# A two-helix minibinder against an alkyl sulfatase C-terminal domain

The target was an alkyl sulfatase C-terminal domain-containing protein from Methanomicrobia, with the sequence: MKITPGGFGAIDDHFVPFMPISDLLRIMAVRLNATKSLDKDMIVALSLTDMKNRAEPSDYSLHIRTGILEALPKEAETAEFTVATDSLVWKNLGLGKLDPHEAVEKGEVTITGGEPEAFYEFLGLFN

The 65-residue binder began as: SEFEEILRRYERQEEEEDEFYYSFSKSSSSSSSSDIVYFFISIRAWIKKQLREKFRNVLKRYERR

Backbone model:
């Protein structure tokens, strides 16, 4: 199978529920636009609300620095804002299948510690 | 460099998860389960290649700056 940058939205929806969050986050690391993010140094906290009682981690630190995304399965100690959402919603956002403005408007994503505009800008760093 | 350490961490995470998929594929005979496992094994190989290339490109860009 061949997957190209910018074509991740073509991943069959059938597979999305089975995708581990770690694979999604690595896909997002591939999708990070190096030119747009070269001068960034920011941390975003991700809280996956449906995973609090599961073996997989529910909290991630998403650190963008010099065109690289470092995603760690831990609570971020310092973050510009926190994204709270269901893991399936997050996967659809990270794959480009779901409009982030729509997700926030519908209440599927909650932004705390910052403004929704910062969240849209953050996702706009990804191809 | 710190970028090489970040890449190594991603590769270590992948190795741990490859072991899970490998065990799952051995315990499952369902064609639906096999398709899922095959898909994720394939996509992970692609991710590995892309991350290595991305880190090389970022290092080149950073050094030129």
């Amino acid at each position: 199978m061949k997957i190209t940058p910018g074509g991740f939205g073509a991943i069959d929806d059938h597979f999305v529920p089975f995708m581990p969050i770690s694979d999604l986050l690595r896909i997002m690391a591939v999708r990070l636009n190096a030119t747009k993010s070269l001068d960034k140094d920011m941390i975003v906290a991700l809280s996956l609300t449906d995973m609090k009682n599961r073996a997989e981690p529910s909290d991630y630190s998403l650190h963008i620095r010099t065109g690289i995304l470092e995603a760690l399965p831990k609570e971020a100690e310092t973050a510009e804002f926190t994204v709270a959402t269901d893991s399936l919603v997050w996967k659809n956002l990270g794959l480009g299948k779901l409009d982030p403005h729509e997700a926030v408007e519908k209440g599927e994503v909650t932004i705390t510690g910052g403004e929704p505009e910062a969240f849209y800008e953050f996702l706009g760093l990804f191809n | 460099s710190e970028f090489e350490e970040i890449l190594r961490r991603y590769e270590r995470q992948e190795e741990e998860e490859d072991e899970f998929y490998y065990s799952f594929s051995k315990s499952s005979s369902s064609s639906s389960s096999s398709d899922i496992v095959y898909f994720f094994i394939s996509i992970r190989a692609w991710i590995k290649k892309q991350l290595r290339e991305k880190f090389r490109n970022v290092l080149k860009r950073y050094e030129r700056r």

The site on the target combined a nonpolar patch (M1, I3, I11, F15, F18, M19), a helix bearing D23, R26, I27 and V30, and a strand running from I68 to L72. The binder's first helix lay against the strand and R26, while its second ran from the patch past V30 to L38.

All structures and outcomes here came from computation, and none from experiment. Each round mutated the best design so far, called the baseline, and was compared with it.

## The rim around target V30 and P20

In round 1, adding K54L to the binder was predicted to make binding no different. K54, on the second helix, had rested against target A29, V30 and I68 and hydrogen-bonded to the backbone of V30 and L32. Leucine only grazed A29 and I68, so the lysine's bonds appeared dispensable. The baseline was kept.

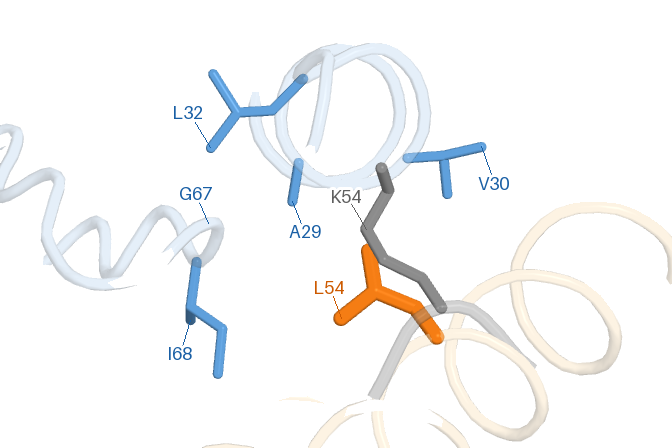
K54L near target A29, V30, L32 and I68, with the old side chain in gray, the new one in orange and target residues in blue. In every panel, a dashed line is a polar contact in that particular model; the text counts only contacts that most of the models share.

After Y21W in round 2, the binder was expected to hold the target more tightly than the baseline did. Both rings lay against target P20, and binder Q13 gained a hydrogen bond to target R26. Proline stacks well on aromatic faces, and the broader indole may have covered it better. Y21W was carried forward.

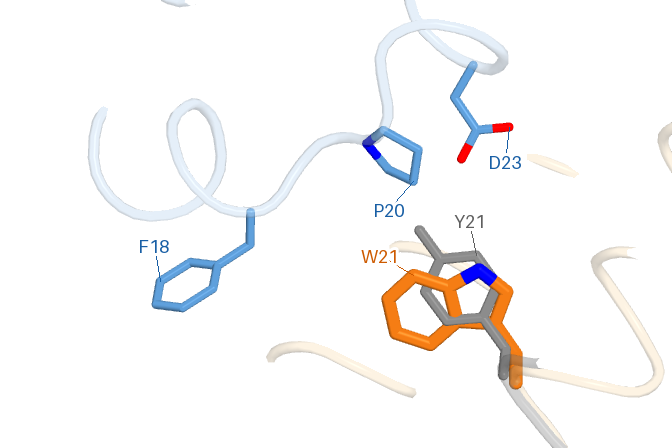
Y21W beside target F18, P20 and D23.

The Q50A mutation of round 3 boosted predicted affinity. Alanine kept the glutamine's contact with target V30, while binder E14 formed a salt bridge with target R26. A methyl group may have been all this nonpolar spot needed, and alanine also favors helices. Q50A joined the baseline.

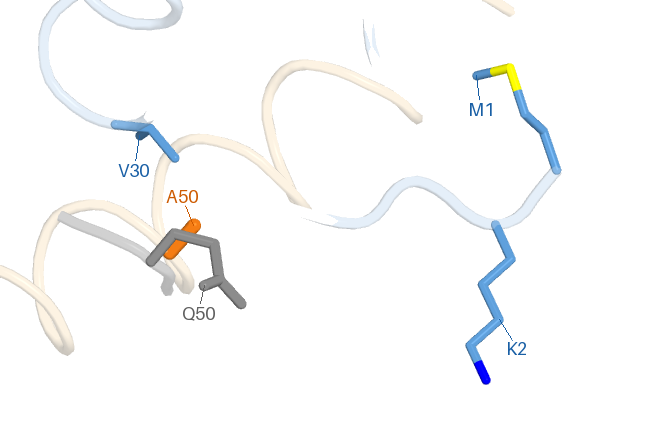
Q50A with target M1, K2 and V30.

## The nonpolar patch and the strand edge

When F3M and F39H were modeled together in round 4, the complex was destabilized. On the first helix, methionine retained the contact of F3 with target I68 but gave up T66. On the second, F39 had spanned target M1, I11 and F15, whereas the more polar histidine reached only F15. Either loss could have mattered, and neither mutation was kept.

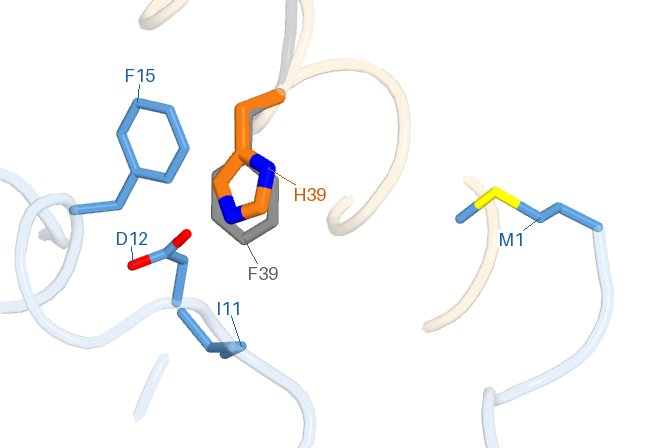
F39H among target M1, I11, D12 and F15.

Round 5 paired Y10E with E17D, giving a binder likely far looser than the baseline. Y10, on the first helix, had leaned on target R26 and hydrogen-bonded to the strand backbone at L69 and A71; glutamate hardly met R26 and made neither bond. D17 preserved the hydrogen bond to target S22 and the salt bridge to R26. Suspicion therefore fell on position 10, though the pair could not prove it.

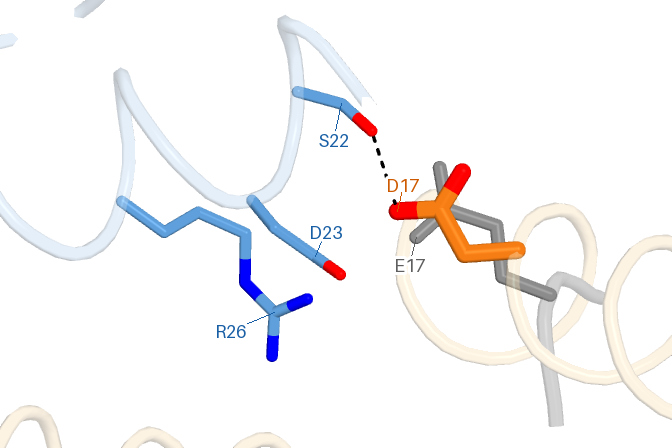
E17D facing target S22, D23 and R26.

In round 6, F39T by itself made the binder stick much less tightly in the prediction. Like histidine, threonine touched target F15 but missed M1 and I11, and binder W46 also lost its hydrogen bond to the backbone of target I3. The patch seemed to need a large nonpolar side chain here.

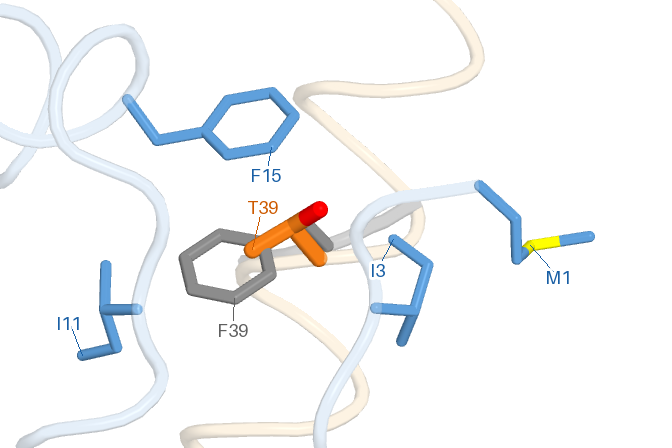
F39T with target M1, I3, I11 and F15.

Adding I6L, Y10N and E17A in round 7 was expected to make binding far weaker. L6 stayed against target E70 but left I68. N10 hydrogen-bonded to target R26 instead of the strand, and A17 had no lasting contact in place of the glutamate's links to S22 and R26. With the first helix altered at several points, no single mutation could be blamed.

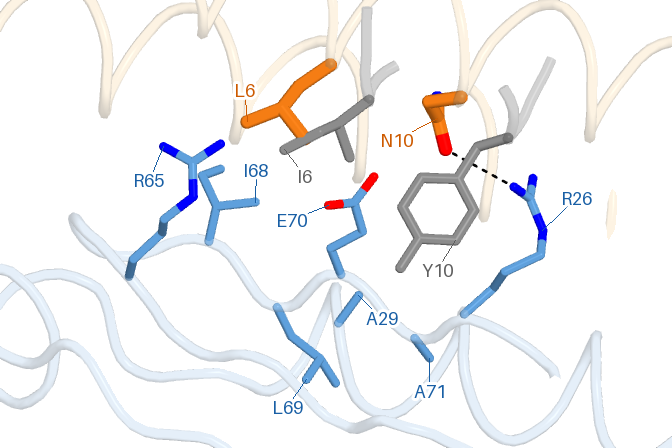
Y10N and I6L near target R26, I68, L69, E70 and A71.

## Around target R26

After L51M in round 8, the modeled binder held on more loosely than the baseline. Methionine met the same target residues as leucine, R26, A29 and V30, so local contacts did not explain the result. Farther along the second helix, F39 and I43 lost some of their hold on the patch, perhaps reflecting a small shift of that helix.

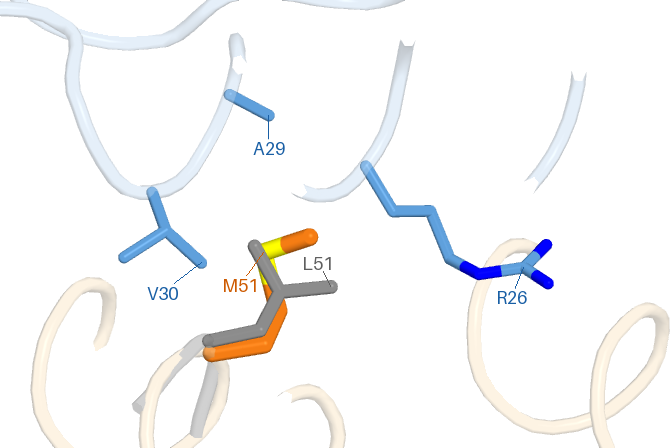
L51M against target R26, A29 and V30.

The F40H, L51Q and K54I mutations of round 9 severely compromised predicted affinity. No reliable bound arrangement emerged, so the new contacts could not be read. F40 had covered target F15, F18, M19 and P20, and L51 had lain against R26, A29 and V30. Making both more polar was a plausible cause, although isoleucine also removed the lysine that had bonded to the backbone of target L32.

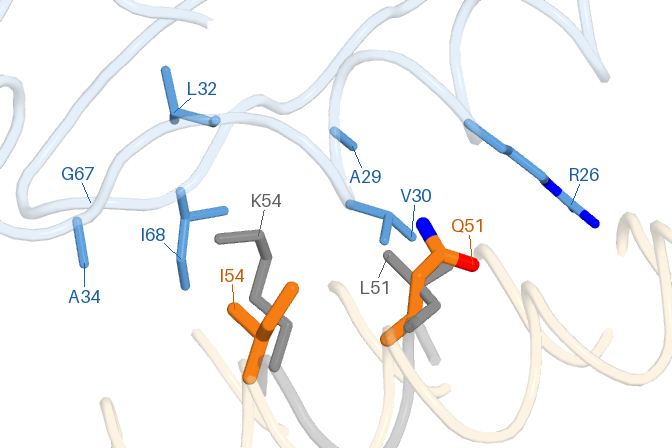
K54I and L51Q near target R26, A29, V30, L32 and I68.

When Y10H was modeled alone in round 10, the complex was strongly destabilized. Histidine only brushed target R26 and made no bonds to the strand, while binder F3 and I6 slipped from target T66 and I68, respectively. A smaller ring apparently could not match the reach of tyrosine and its hydroxyl.

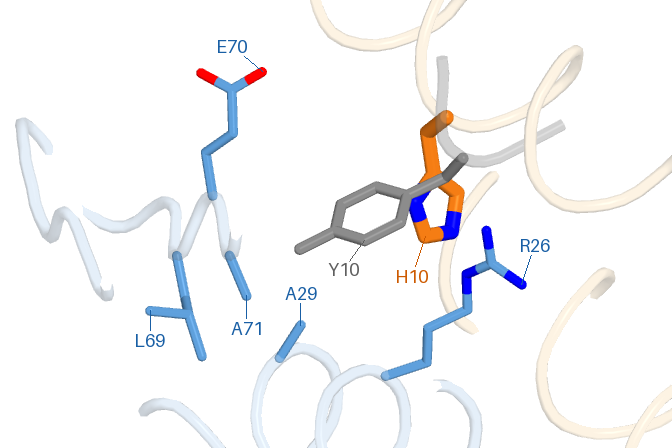
Y10H with target R26, L69, E70 and A71.

Round 11 introduced Y10W and F40W, and this binder was likely looser than the baseline. W10 lay against target L25, R26 and A71 and still bonded to the backbone of L69, though no longer to that of A71. W40 traded target P20 for I11 and hydrogen-bonded to the backbone of F15. Both rings found partners, but binder Q13, I43 and L51 lost contacts, hinting that the extra bulk disturbed the fit. The baseline stood.

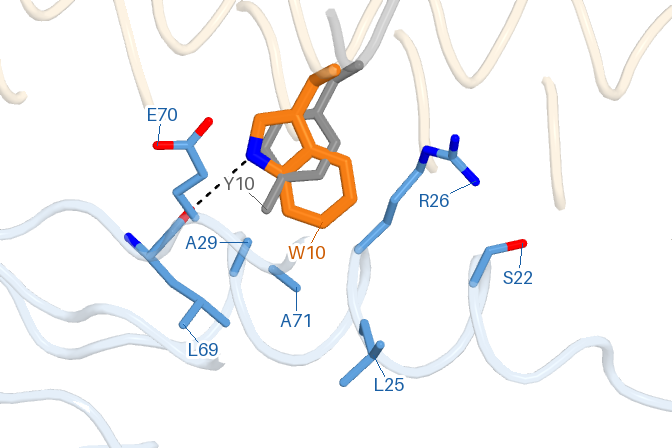
Y10W beside target L25, R26, L69 and A71.

In round 12, F24R, I47Q and K54H together were computed to make the binder stick more tightly. Position 24 had no persistent target contact before or after. I47 had rested on target R26 and I27; glutamine kept I27 and hydrogen-bonded to R26 and the backbone of D23. H54 stayed against target L32 and bonded to the backbone of V30 and G67 instead of L32. These polar contacts may have helped, but the credit could not be divided. All three mutations entered the baseline.

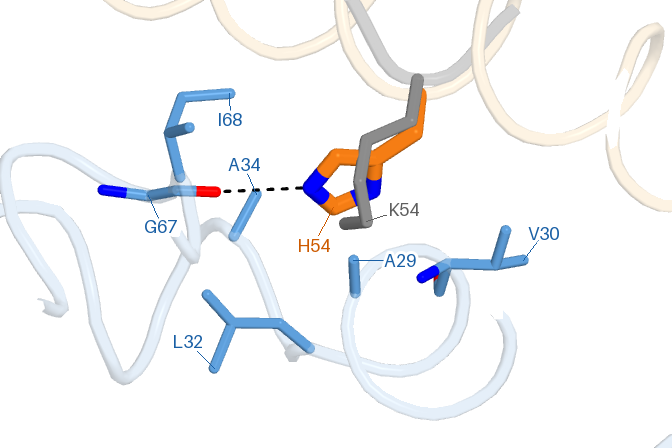
K54H among target V30, L32, G67 and I68.

Adding Q47A in round 13 was predicted to make binding weaker. Alanine touched target R26 but lost I27 and the glutamine's hydrogen bonds. Unlike position 50, this spot seemed to need a side chain long enough to reach across the target helix, so Q47 stayed.

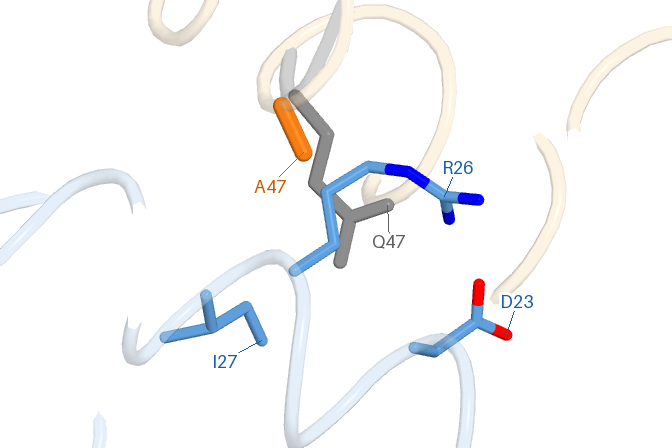
Q47A facing target D23, R26 and I27.

After Y10D in round 14, the binder was expected to hold on far more loosely. Its placement on the target was too uncertain for contacts to be assigned. Aspartate presumably could not replace both the tyrosine's ring against target R26 and its bonds to the strand.

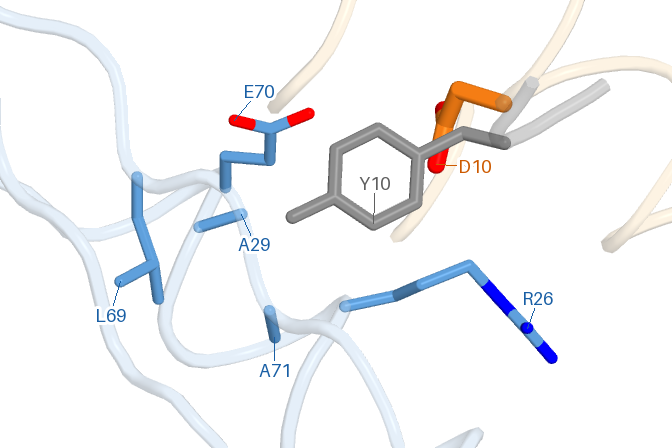
Y10D, laid onto the earlier design's pose, with target R26, L69, E70 and A71.

## The second helix toward target L38

The Q47L and Y62L mutations of round 15 raised predicted affinity. L47 gave up the glutamine's hydrogen bonds but nestled against target R26, I27 and V30. Near the end of the helix, L62 met target L38, whereas tyrosine had touched T66. Both leucines found nonpolar partners, and either could have supplied the gain. The pair was carried forward.

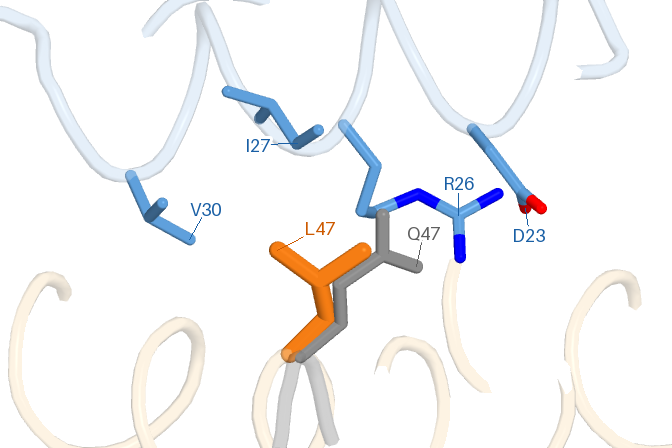
Q47L against target D23, R26, I27 and V30.

When D35E, W46A and R61L were modeled in round 16, the complex was essentially unaffected. Binder position 35 skimmed target F15 with either acid. A46 lost the tryptophan's contact with target F8 and scarcely reached I3, while L61 kept target A34 and L38 but lost the arginine's hydrogen bond to T35. Those contacts may have been inessential, or gains and losses may have canceled. The baseline was retained.

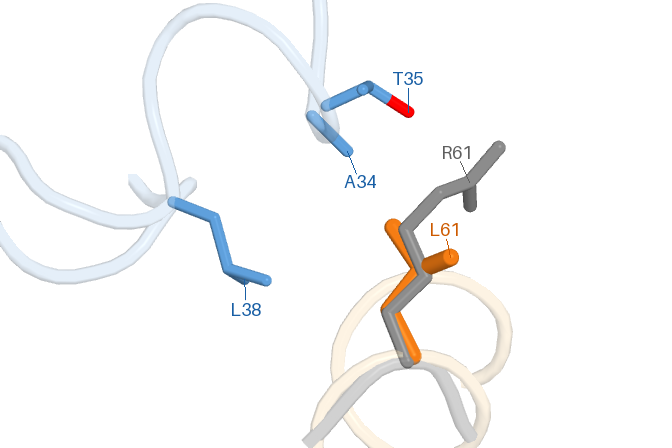
R61L beside target A34, T35 and L38.

Round 17 tested V58L, which left the binder likely looser than the baseline. Both side chains sat against target G67 and I68, and the contacts offered no explanation. Possibly leucine was too long for a close approach to glycine. V58 remained.

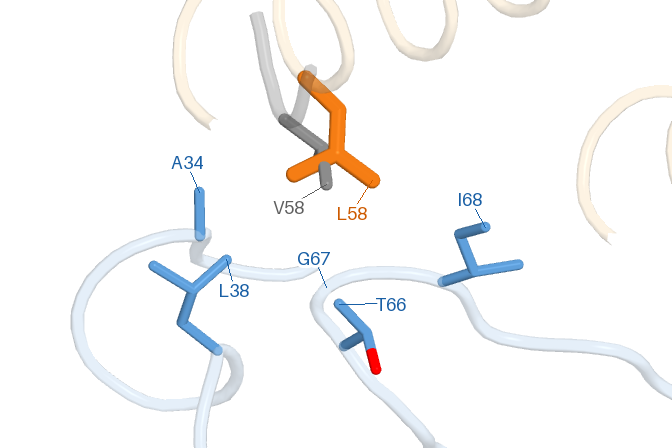
V58L with target L38, T66, G67 and I68.

## The groove between target R26 and the strand

In round 18, Y10D, D35E and I43L together made the binder stick less tightly in the model. D10 formed a salt bridge with target R26 but lacked the tyrosine's bond to L69, and binder F3 and I6 lost target T66 and I68, respectively. E35 settled onto target F15, and L43 touched target I3 where isoleucine had touched M1. None was kept.

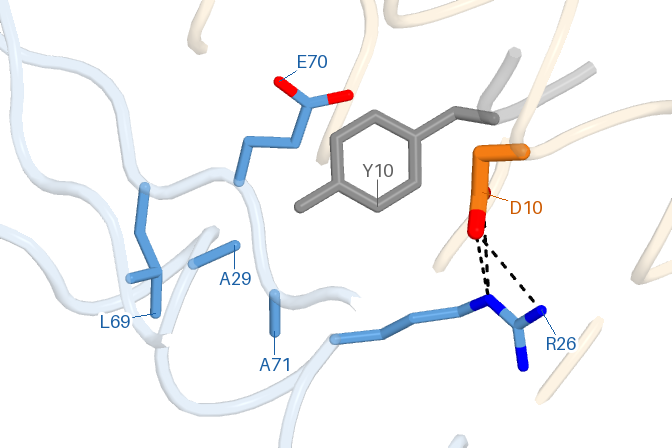
Y10D near target R26, A29, L69 and A71.

Adding Y10D alone in round 19 was predicted to make binding far weaker. The salt bridge to target R26 formed again, and the same strand contacts disappeared. Charge pairing evidently did not make up for the tyrosine. The milder loss in round 18 suggested that D35E, I43L or both had partly compensated.

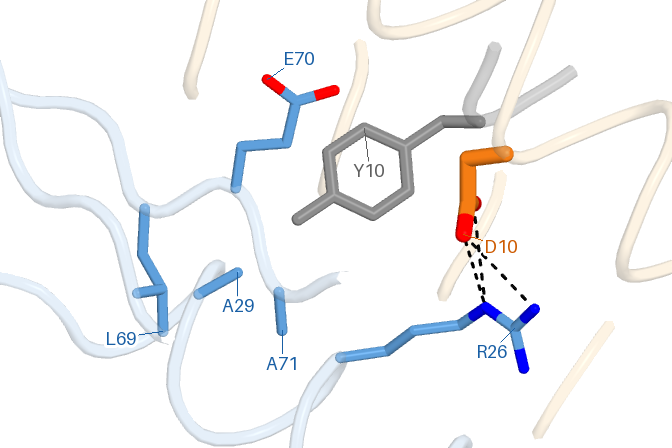
Y10D with target R26, L69, E70 and A71.

## What the target wants from a binder

The best design overall came from round 15 and differed from the start by Y21W, F24R, I47L, Q50A, K54H and Y62L. Its predicted binding was far better than the starting design's, and its interface was modeled with confidence. Its sequence was: SEFEEILRRYERQEEEEDEFWYSRSKSSSSSSSSDIVYFFISIRAWLKKALREHFRNVLKRLERR

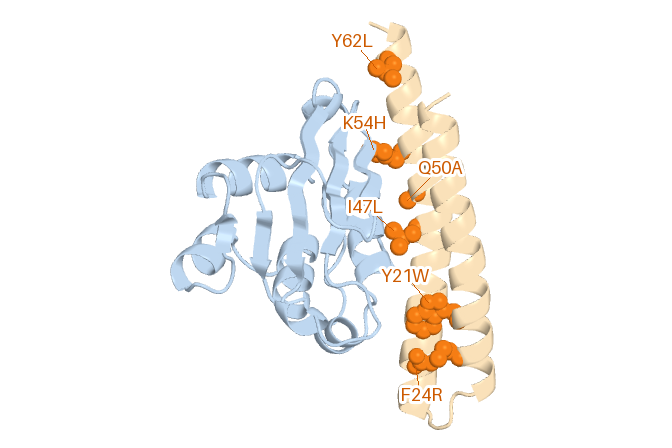
The whole final complex, with the target in pale blue, the binder in pale orange and side chains that differ from the start as orange spheres.

On the binder's first helix, the predictions favored tyrosine at position 10, lying against target R26 and hydrogen-bonding to the strand edge. Every design that replaced it fared worse. Nonpolar F3 and I6 covered target I68, E17 paired with target R26, and tryptophan was preferred over tyrosine at position 21, against target P20.

On the second helix, they favored phenylalanine at positions 39 and 40 over the nonpolar patch, though position 40 was never changed alone. Along the target helix, they favored a medium-sized side chain at 47, with leucine in the best design, alanine at 50 and leucine at 51. Valine suited position 58, while H54 and L62 were supported only in combination with other mutations.

The changes to avoid, by these predictions, were shorter or acidic residues at binder position 10, smaller polar ones at 39, alanine at 47, and longer side chains at 51 and 58.